# Changing a minibinder against an NAD(P)-binding domain-containing protein

Our target was the NAD(P)-binding domain-containing protein from Propioniciclava.

Target sequence: MFEALSPRGDMAGKVEGVFDQVLTLAREHGTRLGILGGASSLLVSPDGPRLIDADPVPDEVRPEADLGIHKLEVLKAAGDDLDWFYLSPPADFGAWVPSTETGEYRTSDDVLLRSPDGSSQISAADLALAVLDEIEQPRHHRRRFHVAH

Starting binder sequence: RLVRRIRLEDDGIHEVPYTLSSGVTFVALVDADIPGQLVVQDDDEDNTAAVFVVNADRTVDIYR

The predicted pose of the binder on its target:
Amino acid sequence: MFEALSPRGDMAGKVEGVFDQVLTLAREHGTRLGILGGASSLLVSPDGPRLIDADPVPDEVRPEADLGIHKLEVLKAAGDDLDWFYLSPPADFGAWVPSTETGEYRTSDDVLLRSPDGSSQISAADLALAVLDEIEQPRHHRRRFHVAH
Amino acid sequence: RLVRRIRLEDDGIHEVPYTLSSGVTFVALVDADIPGQLVVQDDDEDNTAAVFVVNADRTVDIYR
């Protein structure tokens, strides 16, 4: 079971209620839960701070960032009766990033990956590849991981 | 791998099917108005999945 939610305005409160229901269903059926989360809780270096604290987001996107952080906190507190993974995309991910499939990506646990030019990006194609790889060959259990080019 | 690209003819929500060679059909609900949207459909018993990505030009890429 995989969840990727991108709340837009009027859905923010409803998205939190849906997440609670998804957790309940995953526990009841004994299914592994996957979340496409956010980058905001990633550390800018091993000693921190979090990306959200070092590079605050505009007010209009803050609720989405906070929801992504909240989901990770809920999952970390969920206990051993739920198997889950949480995949953090790079800091600069969206429709404006070219969709070129390279077949390659780097992984990190909690620290934001940057290219030498300072960018943190992935194509949608290679993010999809990372999701498929994790579903087909589970490597992360009750952990967040992060991918980038 | 990218296995299909389809065009969405209207704005808003669409049902996008993809049938595996096994005969299993995934159906994704995608919103043409959310470019970059990534929707995953999976079968927990087989660890099989497909990923649907909405592009800015109103196409959907399907990865497997």
């Amino acid at each position: 079971m995989f969840e990727a939610l991108s709340p837009r305005g009027d859905m923010a409160g409803k998205v939190e209620g849906v997440f609670d229901q998804v957790l309940t269903l995953a526990r009841e059926h004994g299914t592994r839960l996957g979340i496409l989360g956010g980058a905001s809780s990633l550390l800018v270096s091993p000693d921190g701070p979090r990306l959200i604290d070092a590079d605050p987001v505009p007010d209009e996107v803050r609720p989405e960032a906070d929801l992504g952080i909240h989901k990770l906190e809920v999952l970390k507190a969920a206990g051993d009766d739920l198997d889950w993974f949480y995949l953090s995309p790079p800091a600069d991910f969206g429709a404006w990033v070219p969709s070129t499939e390279t077949g390659e990506y780097r992984t990190s646990d909690d620290v934001l990956l940057r290219s030498p030019d300072g960018s943190s990006q992935i194509s949608a194609a290679d993010l999809a590849l990372a999701v498929l790889d994790e579903i087909e060959q589970p490597r992360h259990h009750r952990r967040r991981f992060h991918v980038a080019h | 791998r990218l296995v299909r690209r389809i065009r969405l003819e209207d704005d808003g929500i669409h049902e996008v099917p993809y049938t595996l060679s096994s005969g299993v059909t995934f159906v994704a609900l995608v919103d043409a108005d959310i470019p970059g949207q990534l929707v995953v459909q999976d079968d927990d018993e087989d660890n099989t999945a497909a990923v649907f990505v909405v592009n800015a030009d109103r196409t959907v890429d399907i990865y497997r």

All structures and binding outcomes here were predicted from computer-built interfaces, and none was measured.

## 1. D42N+V51F

Introduced into the binder, D42N+V51F gave a predicted affinity far below that of the starting design, our reference. Binder D42 had hydrogen-bonded to the backbone of target M1, while binder V51 rested against target helix residues A128 and L132. The mutant could not be placed reliably. Perhaps phenylalanine was too bulky against that helix, but the two changes could not be separated, and neither was kept.

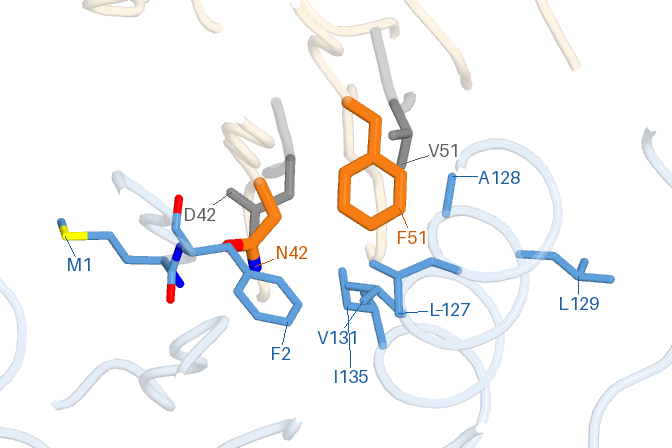
V51F+D42N near target M1, F2, A128, V131 and I135, with old side chains gray, new ones orange and target residues blue. Each close-up shows one of several predicted models, with close polar atoms joined by dashes; a bond that most other predictions lack is treated as absent in the text.

## 2. N47G

Predicted engagement of the target by the N47G mutant persisted essentially unchanged. On binder strand 5, N47 had only grazed target I135, E136 and P138, and glycine still grazed the first two. Elsewhere, binder D44 lost its hydrogen bond to the target M1 backbone and its contact with target T31. Apparently neither these contacts nor the asparagine side chain mattered much here. The reference stayed the same.

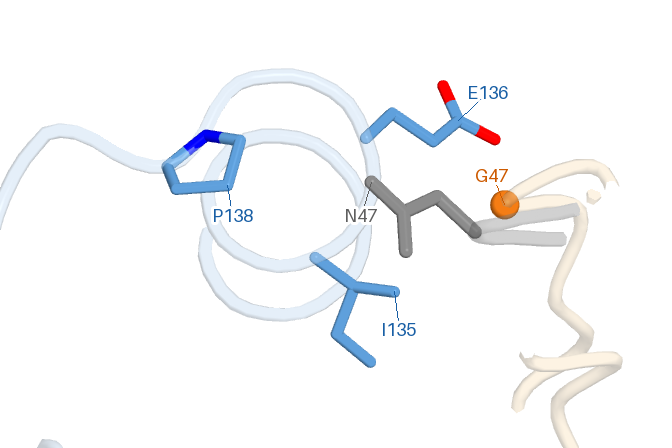
N47G beside target I135, E136 and P138.

## 3. R1S+N55Q

Benchmarked against the reference, R1S+N55Q ranked about equally for predicted binding. On binder strand 1, R1 had formed a salt bridge with target E101, which serine hardly reached. Binder position 55 brushed target S99 with either amide. A salt bridge can look important, but water competes for charged groups, and this one seemed to add little. The pair was not carried forward.

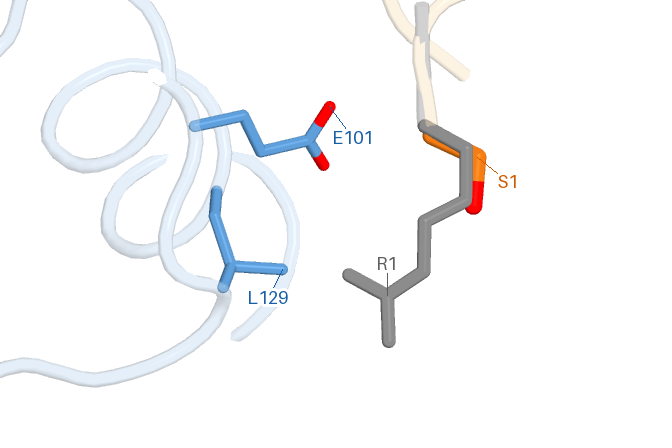
R1S with target E101 and L129.

## 4. N47D+V51I

Given N47D+V51I, the binder was expected to bind far worse, so both changes were dropped. No dependable arrangement emerged to compare with the old fit of binder V51 against target A128 and L132. Isoleucine adds just one carbon, which may have been too much in a snug site. Equally, aspartate at binder position 47 may have been repelled by target E136.

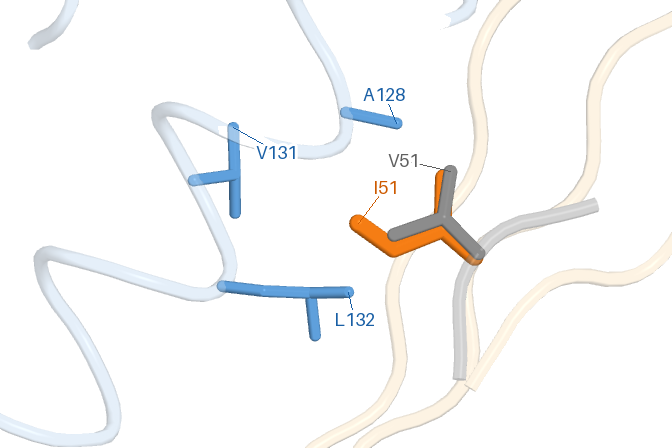
V51I among target A128, V131 and L132.

## 5. V40F+N47V

Consider V40F+N47V, which greatly worsened predicted binding. On binder strand 4, V40 had nestled against target F2 and V131, while binder N47 made only glancing contact. The mutant's position on the target was uncertain. Crowding by an aromatic ring where a compact valine had sat was a plausible cause, though N47V could have contributed. The starting design remained the reference.

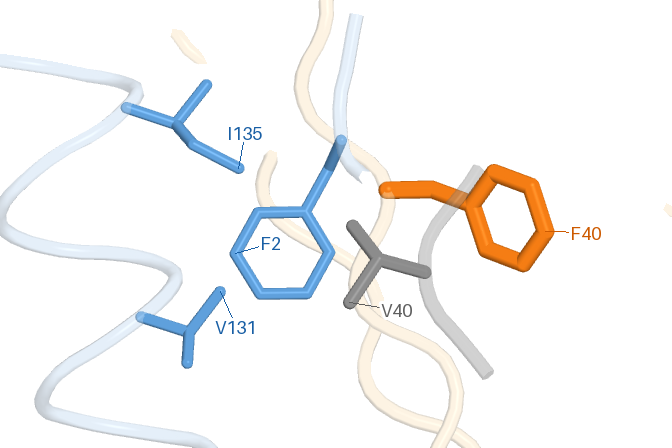
V40F laid onto the earlier design's pose, with target F2, V131 and I135.

## 6. D42E+A50E

Against the reference, D42E+A50E lost on predicted affinity and was set aside. The longer glutamate at binder position 42 kept the hydrogen bond to the target M1 backbone and reached target I135. Binder position 50 skimmed target L132 as before. The losses lay elsewhere: binder L38 left target L36, binder V40 left target V131, and binder D44 lost its bond to M1. Accommodating the glutamates may have loosened the neighboring hydrophobic packing.

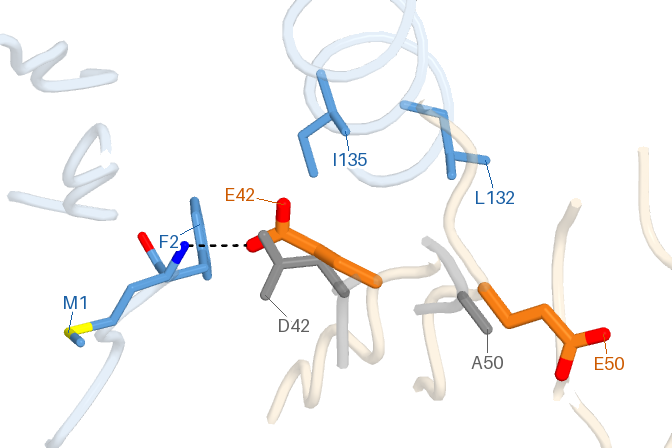
D42E+A50E with target M1, F2, L132 and I135.

## 7. T25S+L38I

Introduced together, T25S+L38I gave an improved predicted affinity, and this mutant became the reference. On binder strand 4, L38 had contacted target L36 and L127. Isoleucine kept L36 and traded L127 for target F93. Binder D42 also gained packing against target I135, and binder N47 against target E136.

Isoleucine is the same size as leucine but branches nearer the backbone, so a shape that seated the strand better was a reasonable explanation. Binder position 25 had no lasting target contact with either residue, although an indirect contribution remained possible.

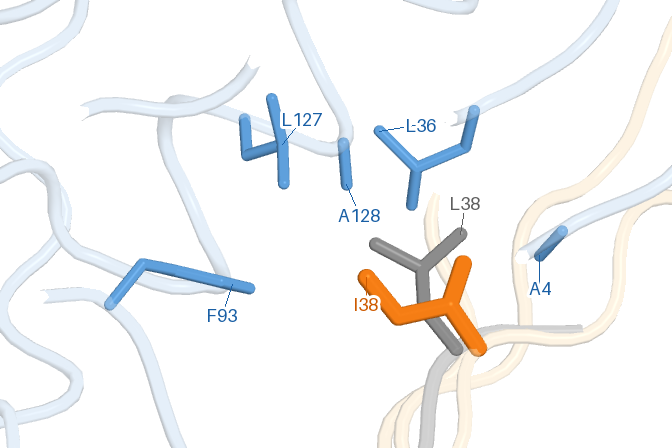
L38I among target A4, L36, F93, L127 and A128.

## 8. G36E+D44T

Modelled engagement of the target waned with G36E+D44T. Binder G36 had scarcely met target A95, whereas glutamate lay against target G94 and A95 and hydrogen-bonded to the A95 backbone. Threonine at binder loop position 44 firmed up a faint contact with target T31, and binder I38 gained target L127.

So why the decline? The contacts did not explain it. Losing glycine's backbone freedom or partly burying a charge might have cost more than they repaid. The reference was retained.

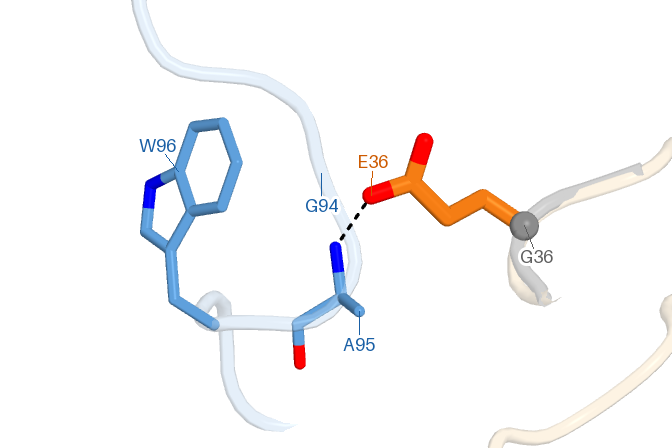
G36E beside target G94, A95 and W96.

## 9. V40T+D44P

Compared with the reference, V40T+D44P ranked far lower for predicted binding and was discarded. Threonine at binder position 40 held on to target F2 but lost target V131. Binder P44 settled against target T31, which aspartate had only brushed. Meanwhile, binder I38 gained target L127 and binder I34 lost target P7.

Threonine resembles valine in shape but replaces a methyl with a hydroxyl, probably a poor exchange on this oily patch. Proline may also have strained the binder loop.

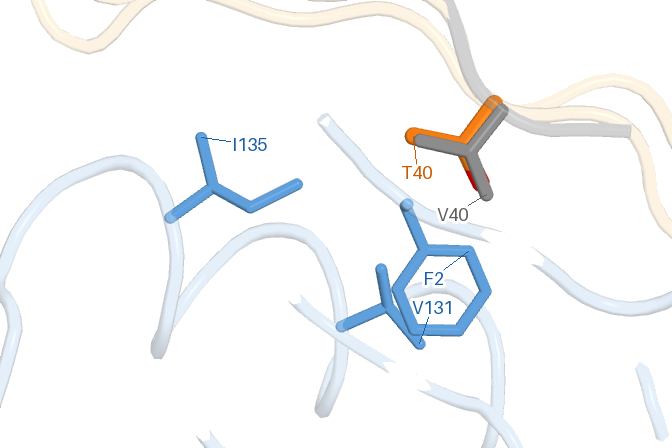
V40T with target F2, V131 and I135.

## 10. D42V+V51T

With D42V+V51T, the binder was predicted to bind far worse, and the reference stood. Binder D42 had bonded to the target M1 backbone and touched target I135, while binder V51 lay against target A128, V131 and L132. The mutant yielded no trustworthy complex. Either change could have been responsible, since one removed a hydrogen-bonding side chain and the other brought a hydroxyl to a hydrophobic surface.

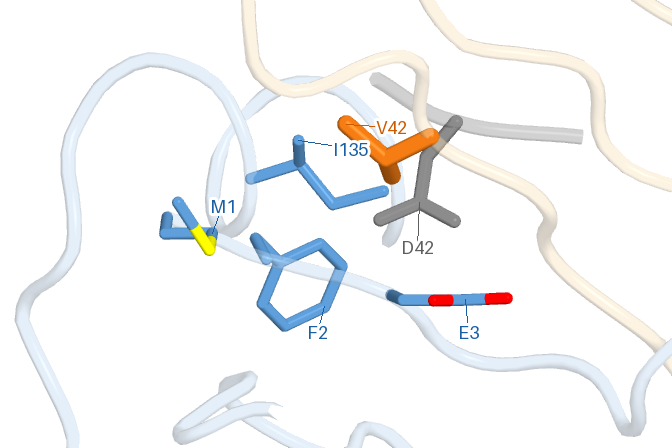
D42V near target M1, F2, E3 and I135.

## 11. D33N+I34D

Now take D33N+I34D, which improved predicted binding and was carried into the reference. Both changes sat in a binder loop. Position 33 had no persistent target contact before or after, and position 34 exchanged packing against target P7 for fleeting contact with target S6 and R8.

Aspartate may have suited this more polar neighborhood, with a positive arginine nearby, but no salt bridge appeared. The contacts offered no firm explanation, and neither change could take sole credit.

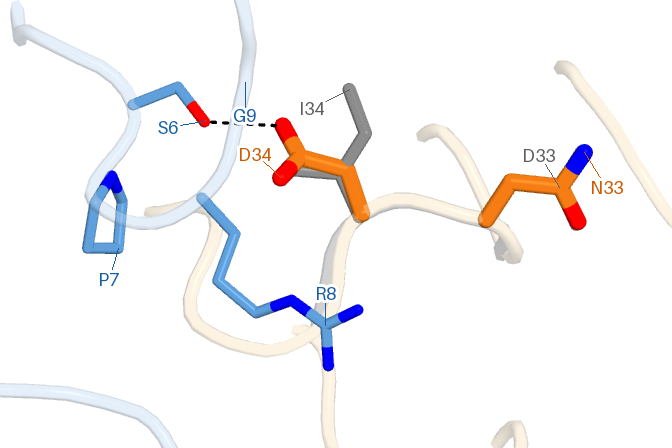
I34D+D33N beside target S6, P7, R8 and G9.

## 12. V24R

Against that reference, V24R won on predicted affinity, and the mutant took its place. This single change could take the credit, yet neither valine nor arginine at this site on binder strand 3 stayed in contact with the target. An effect on the fold or overall charge of this acidic binder was conceivable, but the interface showed no cause.

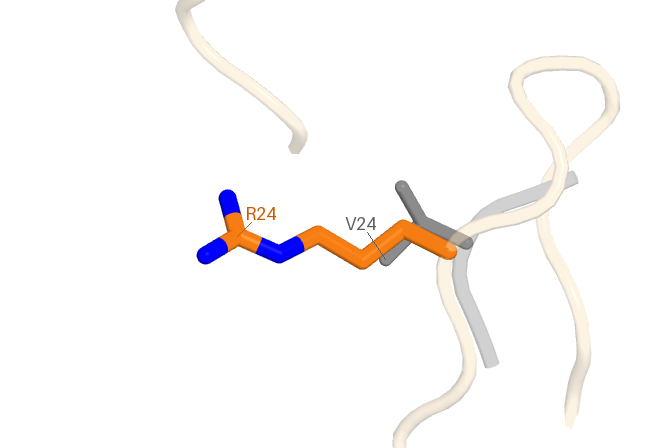
V24R on the binder, with no target residue close enough to be drawn.

## 13. N33F

Introduced into the binder, N33F left predicted affinity badly compromised and was not kept. Neither side chain at this loop position made steady contact with the target, although binder D44 lost its packing against target T31. That loss alone hardly explained so large a drop. A hydrophobic ring with no target partner may have favored a different loop shape.

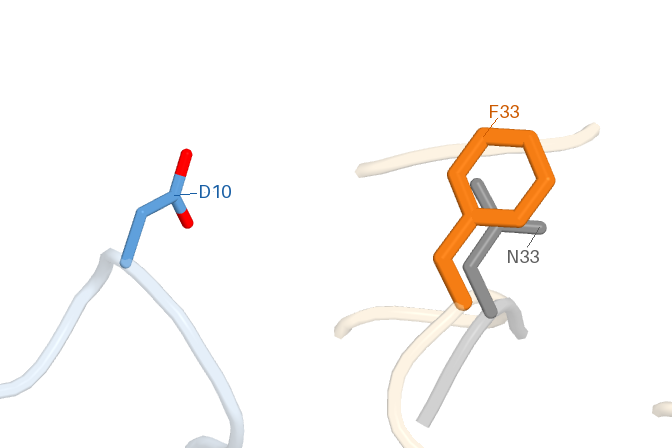
N33F with target D10.

## 14. R1Y+T48D

Computed engagement of the target by the R1Y+T48D mutant weakened, leaving the reference in place. Before and after, binder position 1 only grazed target E101, and binder position 48 only grazed target I135. Binder D34 even gained a hydrogen bond to target S6, so the contacts left the result unexplained. Both changes made the binder more negative, which may have been unfavorable near acidic target residues.

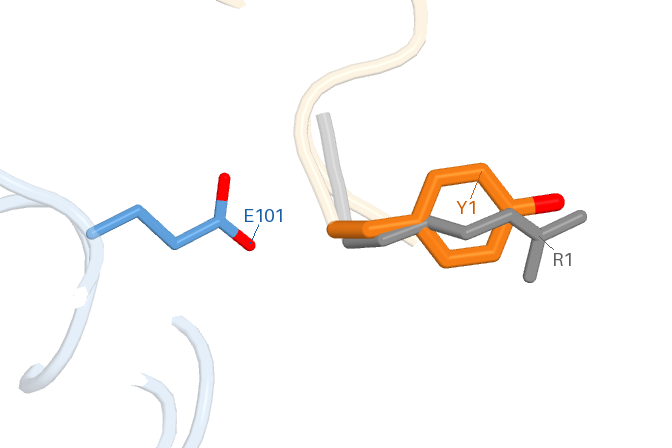
R1Y beside target E101.

## 15. L2N+I38K

Benchmarked against the reference, L2N+I38K ranked far lower for predicted binding and was dropped. Binder I38 had pressed against target L36 and F93, but lysine found no stable partner. Binder position 2 lost its faint touch on target E101. Further along, binder V40, D42 and D44 lost their packing with target V131, I135 and T31, respectively.

Burying a charge is costly, so lysine probably disfavored the hydrophobic site and loosened the strand, though L2N may have shared the blame.

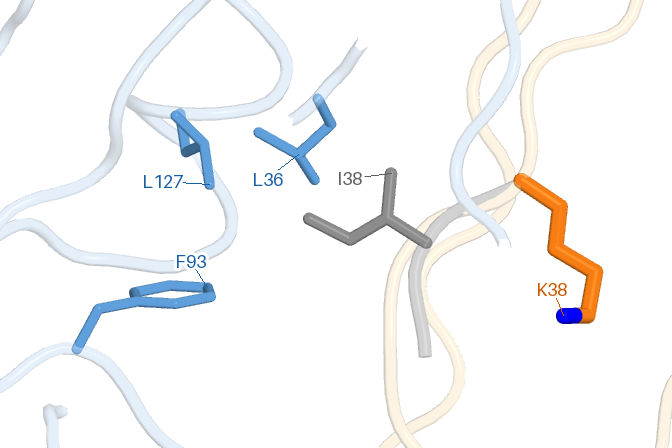
I38K near target L36, F93 and L127.

## 16. R1D+I38M

Given R1D+I38M, the binder was expected to bind far worse, and neither change was kept. Aspartate at binder position 1 put a negative charge close to target E101, which arginine had lightly touched. Methionine at binder position 38 retained target L36 but exchanged F93 for target L127 and A128. Binder D44 also lost target T31, and binder V53 lost target A124. Charge repulsion, a poorer fit of the flexible methionine, or both could have accounted for the drop.

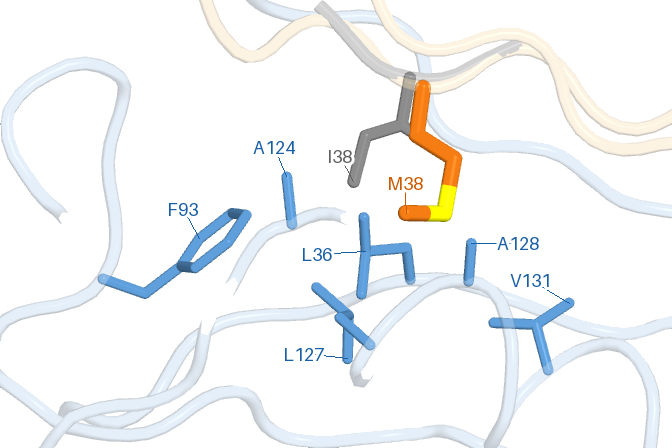
I38M among target L36, F93, A124, L127, A128 and V131.

## What the predictions favored

The best design overall came from mutant 12 and carried V24R+T25S+D33N+I34D+L38I. It ranked far above the start for predicted binding, with a confidently modelled interface.

Final binder sequence: RLVRRIRLEDDGIHEVPYTLSSGRSFVALVDANDPGQIVVQDDDEDNTAAVFVVNADRTVDIYR

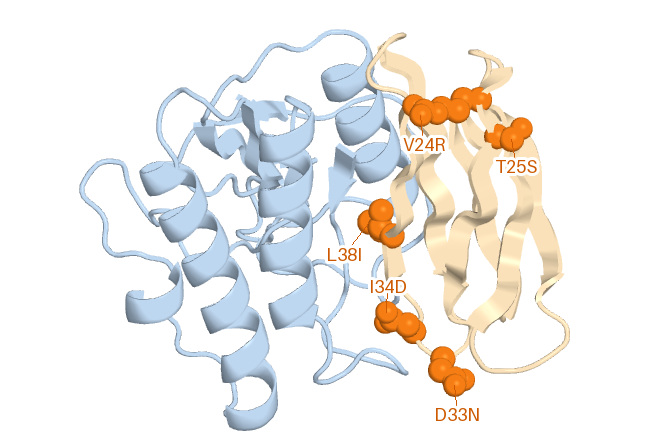
The whole final complex, with the target pale blue, the binder pale orange and side chains that differ from the start as orange spheres.

So what did this target want? The predictions favored compact hydrophobic side chains on binder strands 4 and 5: I38 against target L36 and F93, V40 against target F2 and V131, and V51 against target A128, V131 and L132. Binder A49 on target I135, binder V53 on target A124 and binder Y63 on target A125 and A128 completed that surface, though they were never varied.

At the edge, the favored design kept short polar side chains. Binder D42 hydrogen-bonded to the target M1 backbone, while binder D44 and N47 rested against target T31 and E136. Away from the main contacts, the predictions preferred arginine to valine at binder position 24, and the polar pair N33 and D34 in the binder loop.

They argued against phenylalanine at binder position 33. With less certainty, because the changes came in pairs, they also disfavored larger or polar residues at binder positions 40 and 51, lysine or methionine at 38, replacing D42, and placing an acid beside target E101. Extra contacts alone did not ensure better predicted binding, so the safest course was to preserve the close hydrophobic fit.